# Mutations in a minibinder against a GIY-YIG nuclease family protein

The target is a GIY-YIG nuclease family protein from Cyanophyceae.

Target sequence: MELALVLKSLDLKERSIDLWLYRTQLRRILEHRLYYLEVEGDSETLYKIGVTKRPIEERMLKIKRYLRSHYKSVELKILGTWEHRSNVELYFKHHYQLFNYRLSSLTEYYKFDTEASTVLNDLEQMHLKCLSQVECDILAEDDKPAPVMSQSHCP

Starting binder: MFSFAEILRVVRNSGDKIFKFFFMDALLTVPSDEIIKELKSAKSEEELLEKAKEAVEEYAKEYLGIRQ

Modelled complex:
Amino acid sequence: MELALVLKSLDLKERSIDLWLYRTQLRRILEHRLYYLEVEGDSETLYKIGVTKRPIEERMLKIKRYLRSHYKSVELKILGTWEHRSNVELYFKHHYQLFNYRLSSLTEYYKFDTEASTVLNDLEQMHLKCLSQVECDILAEDDKPAPVMSQSHCP
Amino acid sequence: MFSFAEILRVVRNSGDKIFKFFFMDALLTVPSDEIIKELKSAKSEEELLEKAKEAVEEYAKEYLGIRQ
């Protein structure tokens, strides 16, 4: 009897760890926005793709500050922002790495010529994360383990 | 019928780190209601793993289509 309850409690703790890991990754996706910027640095045109959980305007000020060590004049234009798509950043950076343009230690810039609109179309066609009902339920749950002795809900 | 937690556990316990990674990536990237519904209907852990592999394969095709 007590052994059976202990084994069931361990199984429930293990299930909670799996759900916690899933919820953690899901929250990261939901908290970040993907952005695509056009950068005019002196007479060069560059493109940047990144993610941020801050307002895009705050992020753009920080980007300008980093670029001022490389350019006298920097102007930024937002080409697009996407909610719930931050998980795509790594795939995109790999897919377009041949266009990567290194500015000293800055590695997230790209030189596109005619490709800039094709890239925008690719980003627009990528799946945006829409929450399933199961995921809505997971986000609403406390991440504390649900012991066997608790009811099916802990309110 | 499998709970979502049980689905995650079964995939984790398969011992295939690459499969687990792509399965998690698929669920987090696409609308997953139909995938989860299909997985919950599995009659055994073996059937569940077969359906999960199919879901990963469909995800990979769409993802690779972007690369192509």

Every structure and effect described here is computed, by comparing predicted interfaces, and none is measured.

## Ala5 to Ile and Ile66 to Met

This mutant and the parent sequence, initially the starting binder, are predicted to bind about equally. In the binder's first helix, Ile5 keeps alanine's contact with target Leu19 and also reaches Arg15, while Met66, in a loop, loses isoleucine's contact with target Met126. The changes may offset each other, or both may matter little. Neither is kept.

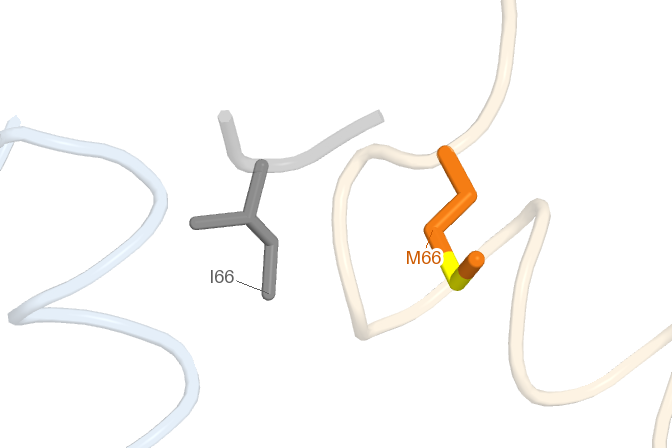
Ile66 to Met, with the old binder overlaid on the new pose, the old side chain gray and the new one orange; target residues, blue in the close-ups, are too distant to appear. Only one of the repeated predictions is pictured each time, with dashes for its possible hydrogen bonds; some don't hold up in repeat predictions, and the text doesn't count them.

## Phe4 to Leu, Leu28 to Ala and Asp33 to Gln

Modelled binding moves downward, and the mutant has no reliable pose. In the parent sequence, Phe4 lies against target Leu19, Tyr22, Val134 and Ile138, and Leu28, in the second helix, against target Tyr22, Gln25, Leu26 and Ile29. Asp33, in the third helix, hydrogen-bonds to the backbone of target Gln133. Shrinking the hydrophobic side chains or removing the charge could each be costly. All are discarded.

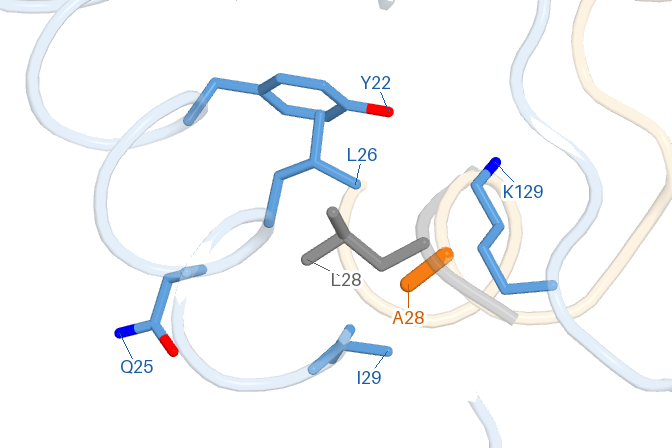
Leu28 to Ala, overlaid on the earlier pose beside target Tyr22, Gln25, Leu26 and Ile29.

## Leu8 to Met and Arg67 to Trp

Predicted binding suffers, and the pair is dropped. The parent's Leu8 rests on target Asp18, Leu19 and Tyr22, and its Arg67, near the C-terminus, on target His95. The mutant cannot be placed with confidence, so it is unclear whether the flexible methionine or the bulky tryptophan is responsible.

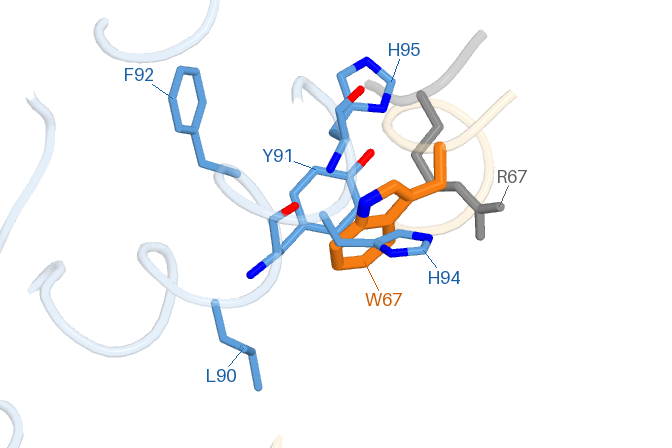
Arg67 to Trp, overlaid on the earlier pose near target Tyr91, His94 and His95.

## Leu27 to Asn

Computed recognition of the target is poorer, with an uncertain pose. Leu27, in the second helix, contacts target Tyr22 and makes a backbone hydrogen bond to target Lys129. A small polar amide probably covers the aromatic ring less well, and leucine stays.

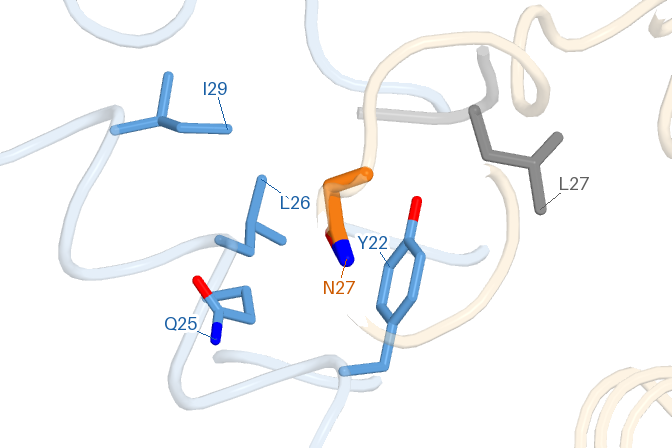
Leu27 to Asn, overlaid on the earlier pose near target Tyr22, Gln25 and Leu26.

## Leu27 to Ile

The binder is expected to lose affinity relative to the parent sequence, again without a dependable pose. Isoleucine is as hydrophobic as leucine but branches nearer the backbone. Together with the asparagine mutant, this suggests that the site beside target Tyr22 needs leucine's shape. Leucine is retained.

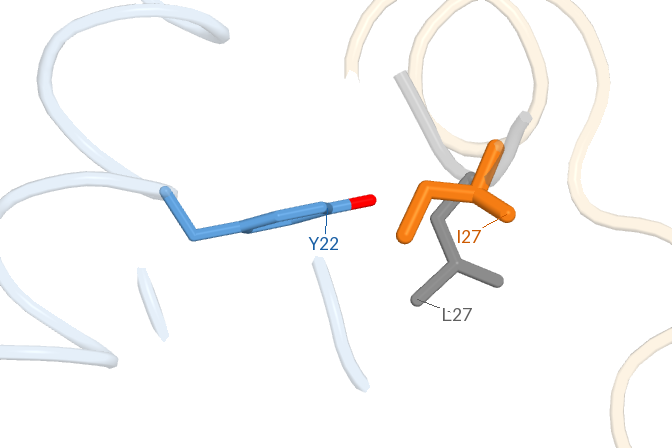
Leu27 to Ile, shown with target Tyr22.

## Glu62 to Val

The mutant and the parent sequence bind much the same in the prediction. Glu62, in the fourth helix, only grazes target His127, and valine makes no lasting contact. Binder Tyr63 and Leu64 gain contacts with target His127 and Tyr91, respectively, while binder Arg12 loses its packing on target Glu14. Position 62 appears peripheral and is left unchanged.

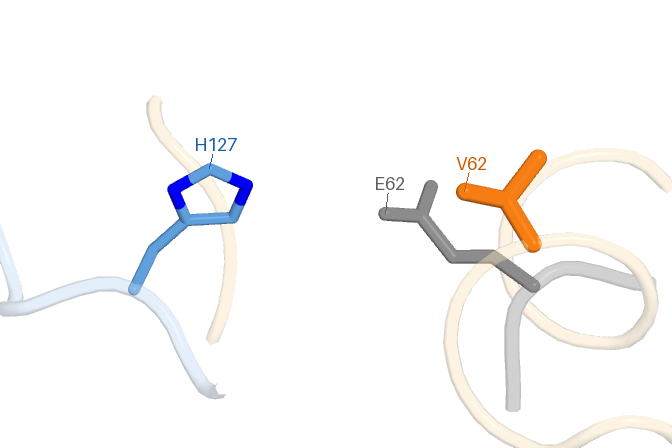
Glu62 to Val, shown with target His127.

## Ala5 to Glu and Leu8 to Tyr

Modelled binding moves neither up nor down, but the binder adopts a different pose. Both positions leave target Leu19: Glu5 brushes target Val6 and Ser9, while Tyr8 lies on target Leu3 and Val6 and hydrogen-bonds to Asp18. The tie therefore does not show that tyrosine fits the original site. The parent sequence stands.

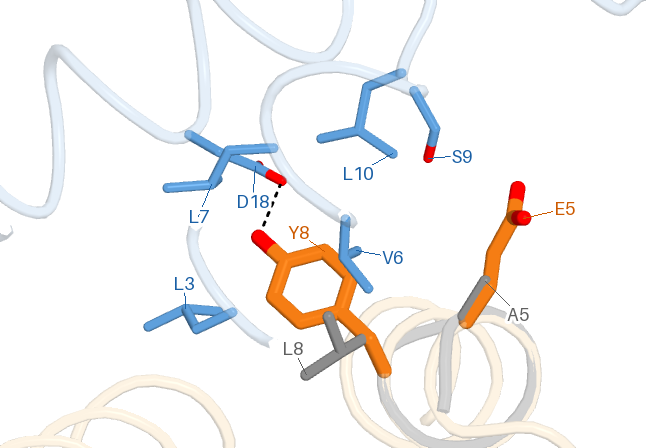
Leu8 to Tyr and Ala5 to Glu, with the old binder overlaid on the new pose near target Leu3, Val6, Ser9 and Asp18.

## Asp33 to Leu

Binding is predicted to suffer, and no trustworthy pose emerges. Asp33 sits against target Ser132 and hydrogen-bonds to the backbone of Gln133. Leucine's side chain cannot form that bond, which plausibly explains the loss. Aspartate remains.

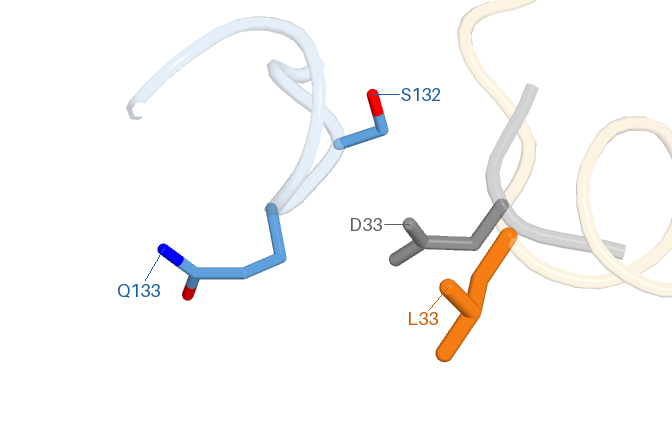
Asp33 to Leu, overlaid on the earlier pose beside target Ser132 and Gln133.

## Arg9 to Gln

Predicted recognition of the target is intact. Arg9, in the first helix, only skims target Asp11 and Asp18, whereas glutamine hydrogen-bonds to target Asp11 and Arg15. Binder Glu6 also gains a salt bridge to that arginine. These added polar contacts bring no evident benefit, perhaps because water competes for them, and the mutation is not kept.

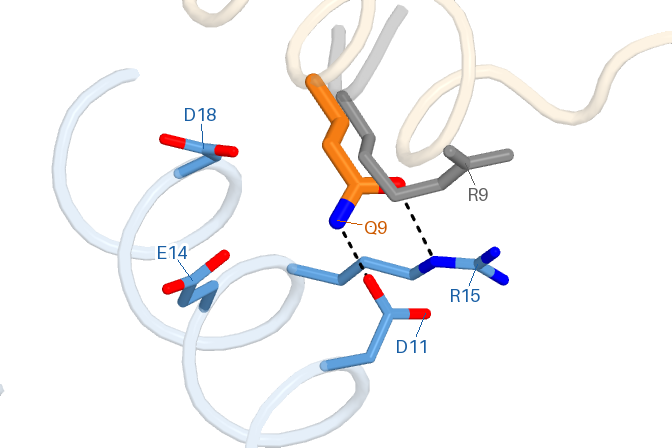
Arg9 to Gln, among target Asp11, Glu14, Arg15 and Asp18.

## Leu8 to Arg and Arg9 to Lys

A loss in affinity is expected, and the pose is unresolved. Lysine preserves the charge at a position that has already tolerated glutamine. Arginine at position 8, which would bring a charge against target Leu19 and Tyr22, is the likelier cause, although it is not tested alone. Both are discarded.

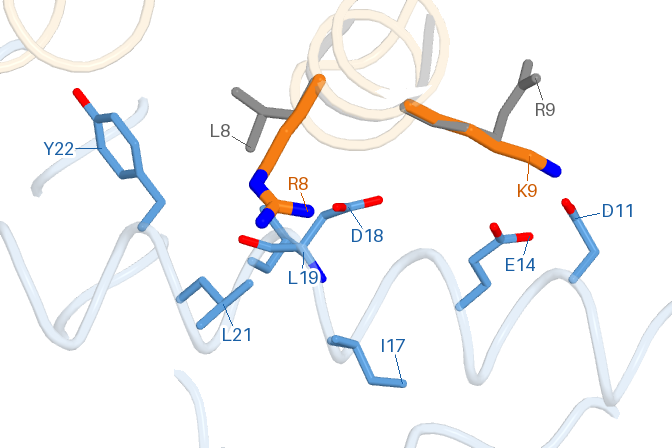
Leu8 to Arg and Arg9 to Lys, overlaid on the earlier pose near target Asp18, Leu19 and Tyr22.

## Leu28 to Val and Val30 to Ile

This mutant is predicted to bind more weakly than the parent sequence and lacks a well-defined pose. Val30, in a loop, has only marginal contact with target Lys129. Leu28 is far more engaged, and the shorter valine may underfill its site among target Tyr22, Gln25, Leu26 and Ile29. Neither mutation is adopted.

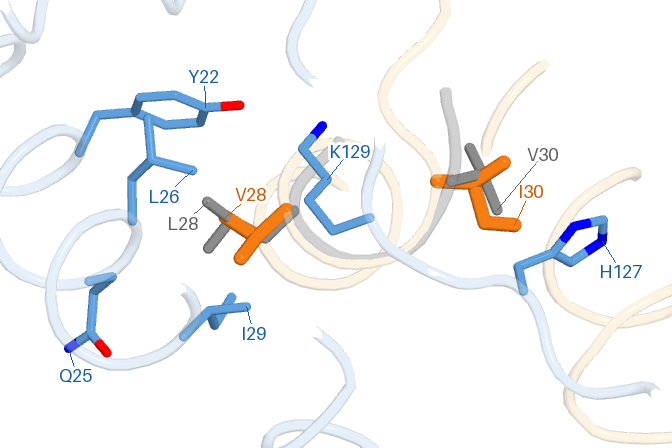
Leu28 to Val and Val30 to Ile, overlaid on the earlier pose near target Tyr22, Leu26, Ile29 and Lys129.

## Ser32 to Asn

Modelled binding moves sharply upward. Ser32, in the loop before the third helix, scarcely reaches target Lys129, Ser132 and Glu135. Asparagine hydrogen-bonds to both Ser132 and Glu135, and binder Tyr63 gains a contact with target His127. The longer amide, able to donate and accept hydrogen bonds, seems to span a gap that serine cannot. This mutant becomes the parent sequence.

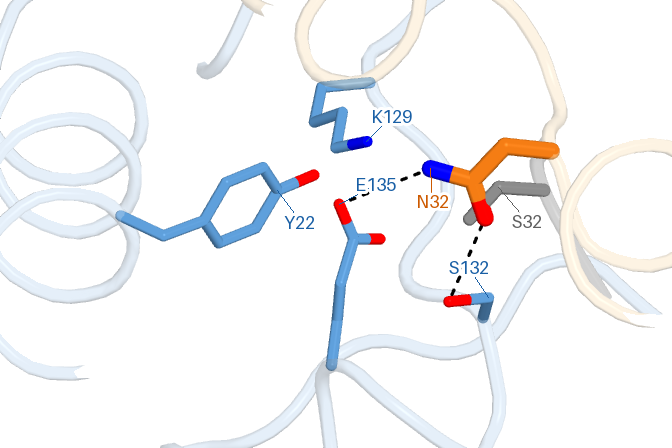
Ser32 to Asn, near target Lys129, Ser132 and Glu135.

## Phe21 to Lys and Phe22 to Tyr

Predicted binding improves greatly. Neither phenylalanine, both in the second helix, has a stable target contact. Lys21 now lies against target Leu90, while binder Tyr22 contacts target Leu90 and His94 and hydrogen-bonds to the histidine. Binder Tyr63 shifts from target His127 to Tyr91 and makes a backbone hydrogen bond to His95, while binder Thr29 loses its bond to target Asn87. The pair appears to secure the binder against this target helix, though the credit cannot be divided. Both are carried forward.

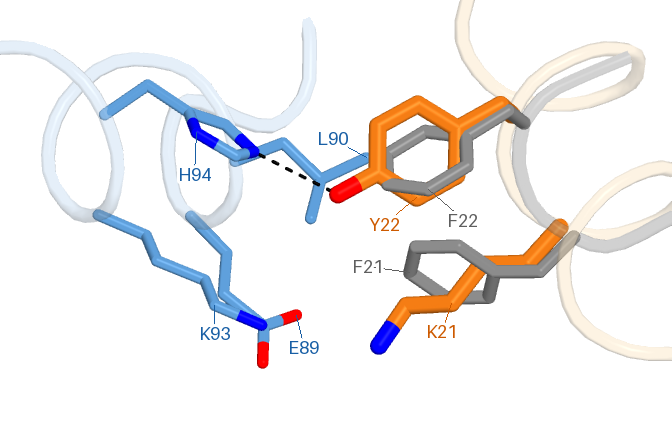
Phe22 to Tyr and Phe21 to Lys, beside target Leu90, Lys93 and His94.

## Tyr22 to His

Computed recognition is far poorer. Histidine at binder position 22 holds neither target Leu90 nor His94, and the Lys21 contact and Tyr63 backbone bond disappear too. Since phenylalanine also makes no lasting contact here, the site seems to need tyrosine's reach and hydroxyl as well as a ring. Tyrosine stays.

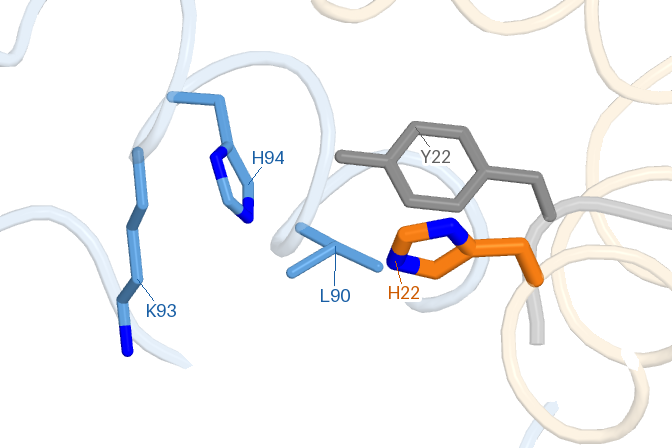
Tyr22 to His in the binder, with target Leu90, Lys93 and His94.

## Met24 to Gln

The binder is expected to show a large loss in affinity. Met24, in the second helix, lies against target Tyr22, which glutamine hardly reaches. Binder Glu6 and Lys21 also lose hold of target Arg15 and Leu90, respectively. The side chains are similar in length, so methionine's nonpolar character is probably what matters. It is retained.

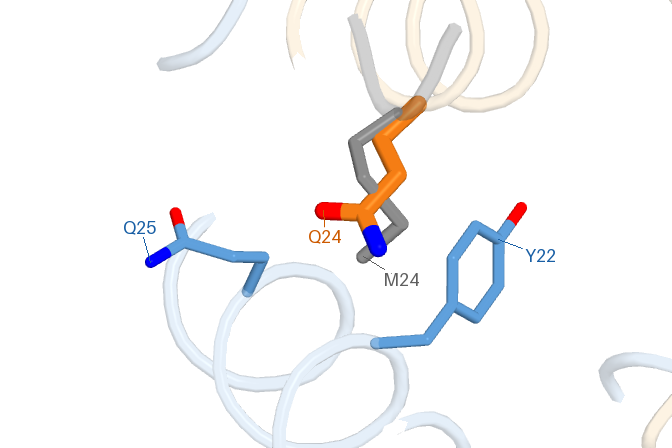
Met24 to Gln, beside target Tyr22 and Gln25.

## Glu6 to Gln, Asp33 to Glu and Tyr63 to Arg

The mutant is predicted to bind more tightly than the parent sequence. Gln6 gives up the salt bridge to target Arg15, and Glu33 preserves aspartate's contacts with target Ser132 and Gln133. Arg63 keeps the contact with target Tyr91 and the backbone bond to His95, and its long side chain also reaches Met126, although binder Leu64 leaves Tyr91. The added reach may help, but no mutation is isolated. All three enter the parent sequence.

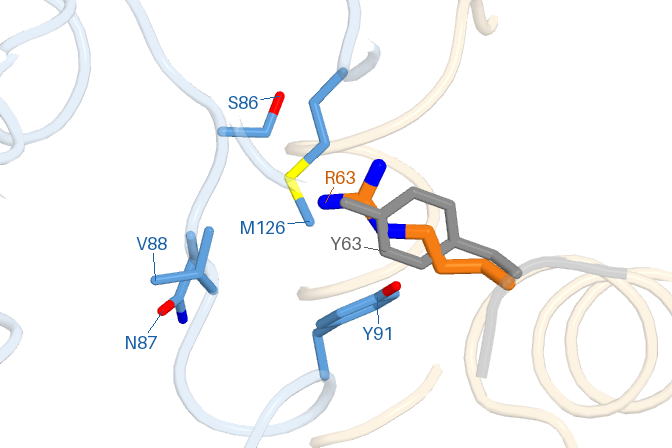
Tyr63 to Arg, near target Asn87, Val88, Tyr91 and Met126.

## Val30 to Ile

Modelled binding moves in neither direction. Both side chains merely graze target Lys129, and binder Leu64 regains its contact with target Tyr91. This tolerance points to Leu28 to Val as the cause of the earlier paired loss, though the parent sequence has since changed. Valine remains.

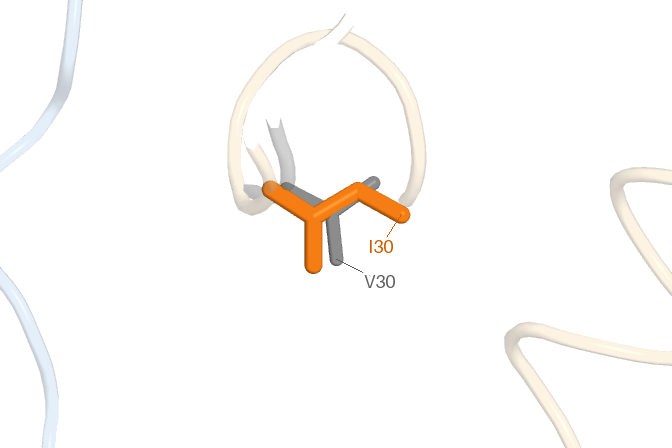
Val30 to Ile, with no target residue near enough to draw.

## Leu64 to Thr

Predicted binding suffers severely. In the current parent sequence, Leu64, in the fourth helix, contacts target Leu90 and His94 and makes a backbone hydrogen bond to His95. The shorter, more polar threonine keeps none of these, and binder Tyr22 also loses Leu90 and His94. Leucine and tyrosine therefore seem to support each other on one patch. The mutation is discarded.

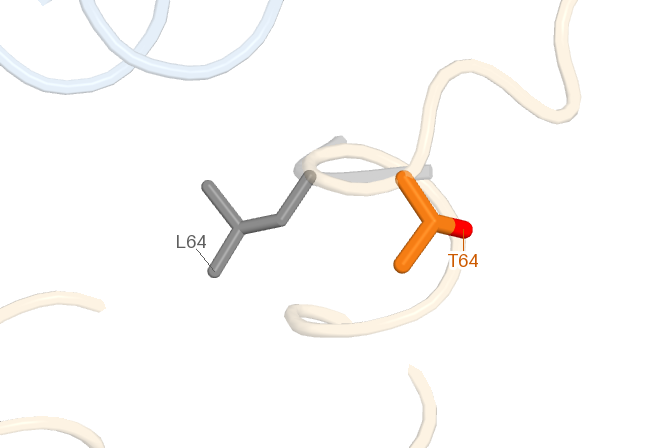
Leu64 to Thr, with the old binder overlaid on the new pose and no target residue within drawing distance.

## Leu8 to Phe

Recognition of the target is predicted to be much poorer. Phenylalanine retains target Asp18 and Tyr22 but loses Leu19. Binder Lys20 gains a salt bridge to target Asp18, yet binder Tyr22, Asp25 and Arg63 lose interactions with target His94, Leu90 and Tyr91, respectively. An aromatic ring may fit this site badly and displace the binder, consistent with the altered pose of the Tyr8 mutant. Leucine is kept.

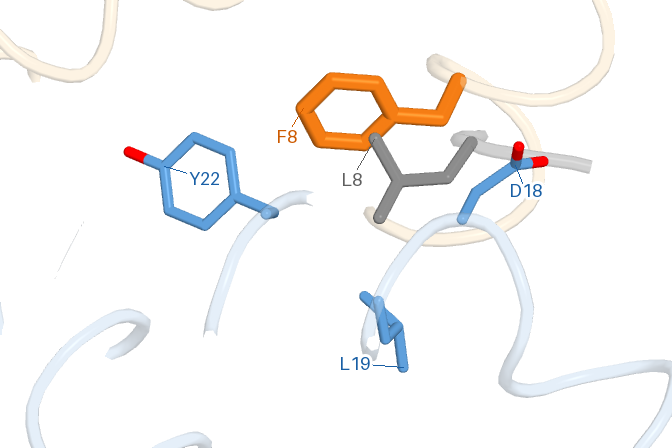
Leu8 to Phe, against target Asp18, Leu19 and Tyr22.

## What the target asks of a binder

The best design combines Glu6 to Gln, Phe21 to Lys, Phe22 to Tyr, Ser32 to Asn, Asp33 to Glu and Tyr63 to Arg. It has a confidently modelled interface and is predicted to bind far better than the starting binder.

Final binder: MFSFAQILRVVRNSGDKIFKKYFMDALLTVPNEEIIKELKSAKSEEELLEKAKEAVEEYAKERLGIRQ

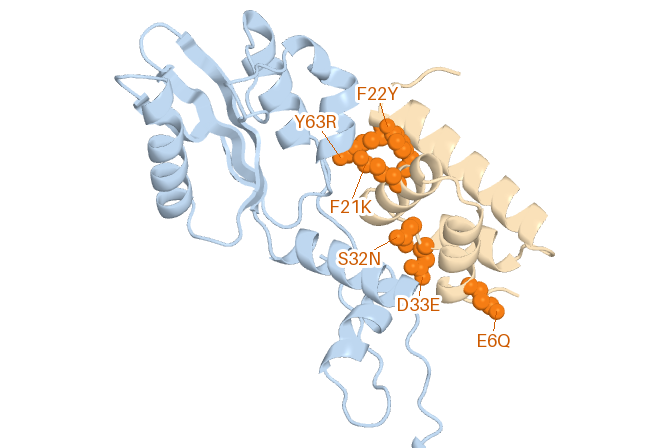
The final complex, with the target pale blue, the binder pale orange and side chains that differ from the start as orange spheres.

The predictions favor closely fitted nonpolar side chains around target Leu19 and Tyr22: binder Leu8, Met24 and Leu27, with Phe4 and Leu28 supported less directly, since they are changed only alongside other residues. On the target helix bearing Leu90 and His94, they favor binder Tyr22 and Leu64 together, accompanied by Lys21 and Arg63, whose individual contributions are unresolved. Around target Ser132, Gln133 and Glu135, they favor hydrogen bonding through asparagine at binder position 32 and an acidic residue at 33.

They disfavor polar replacements at binder positions 24, 27 and 64, isoleucine at 27, phenylalanine at 8, histidine at 22 and leucine at 33. The single changes tried at the peripheral binder positions 9, 30 and 62 make little predicted difference, even when they add contacts.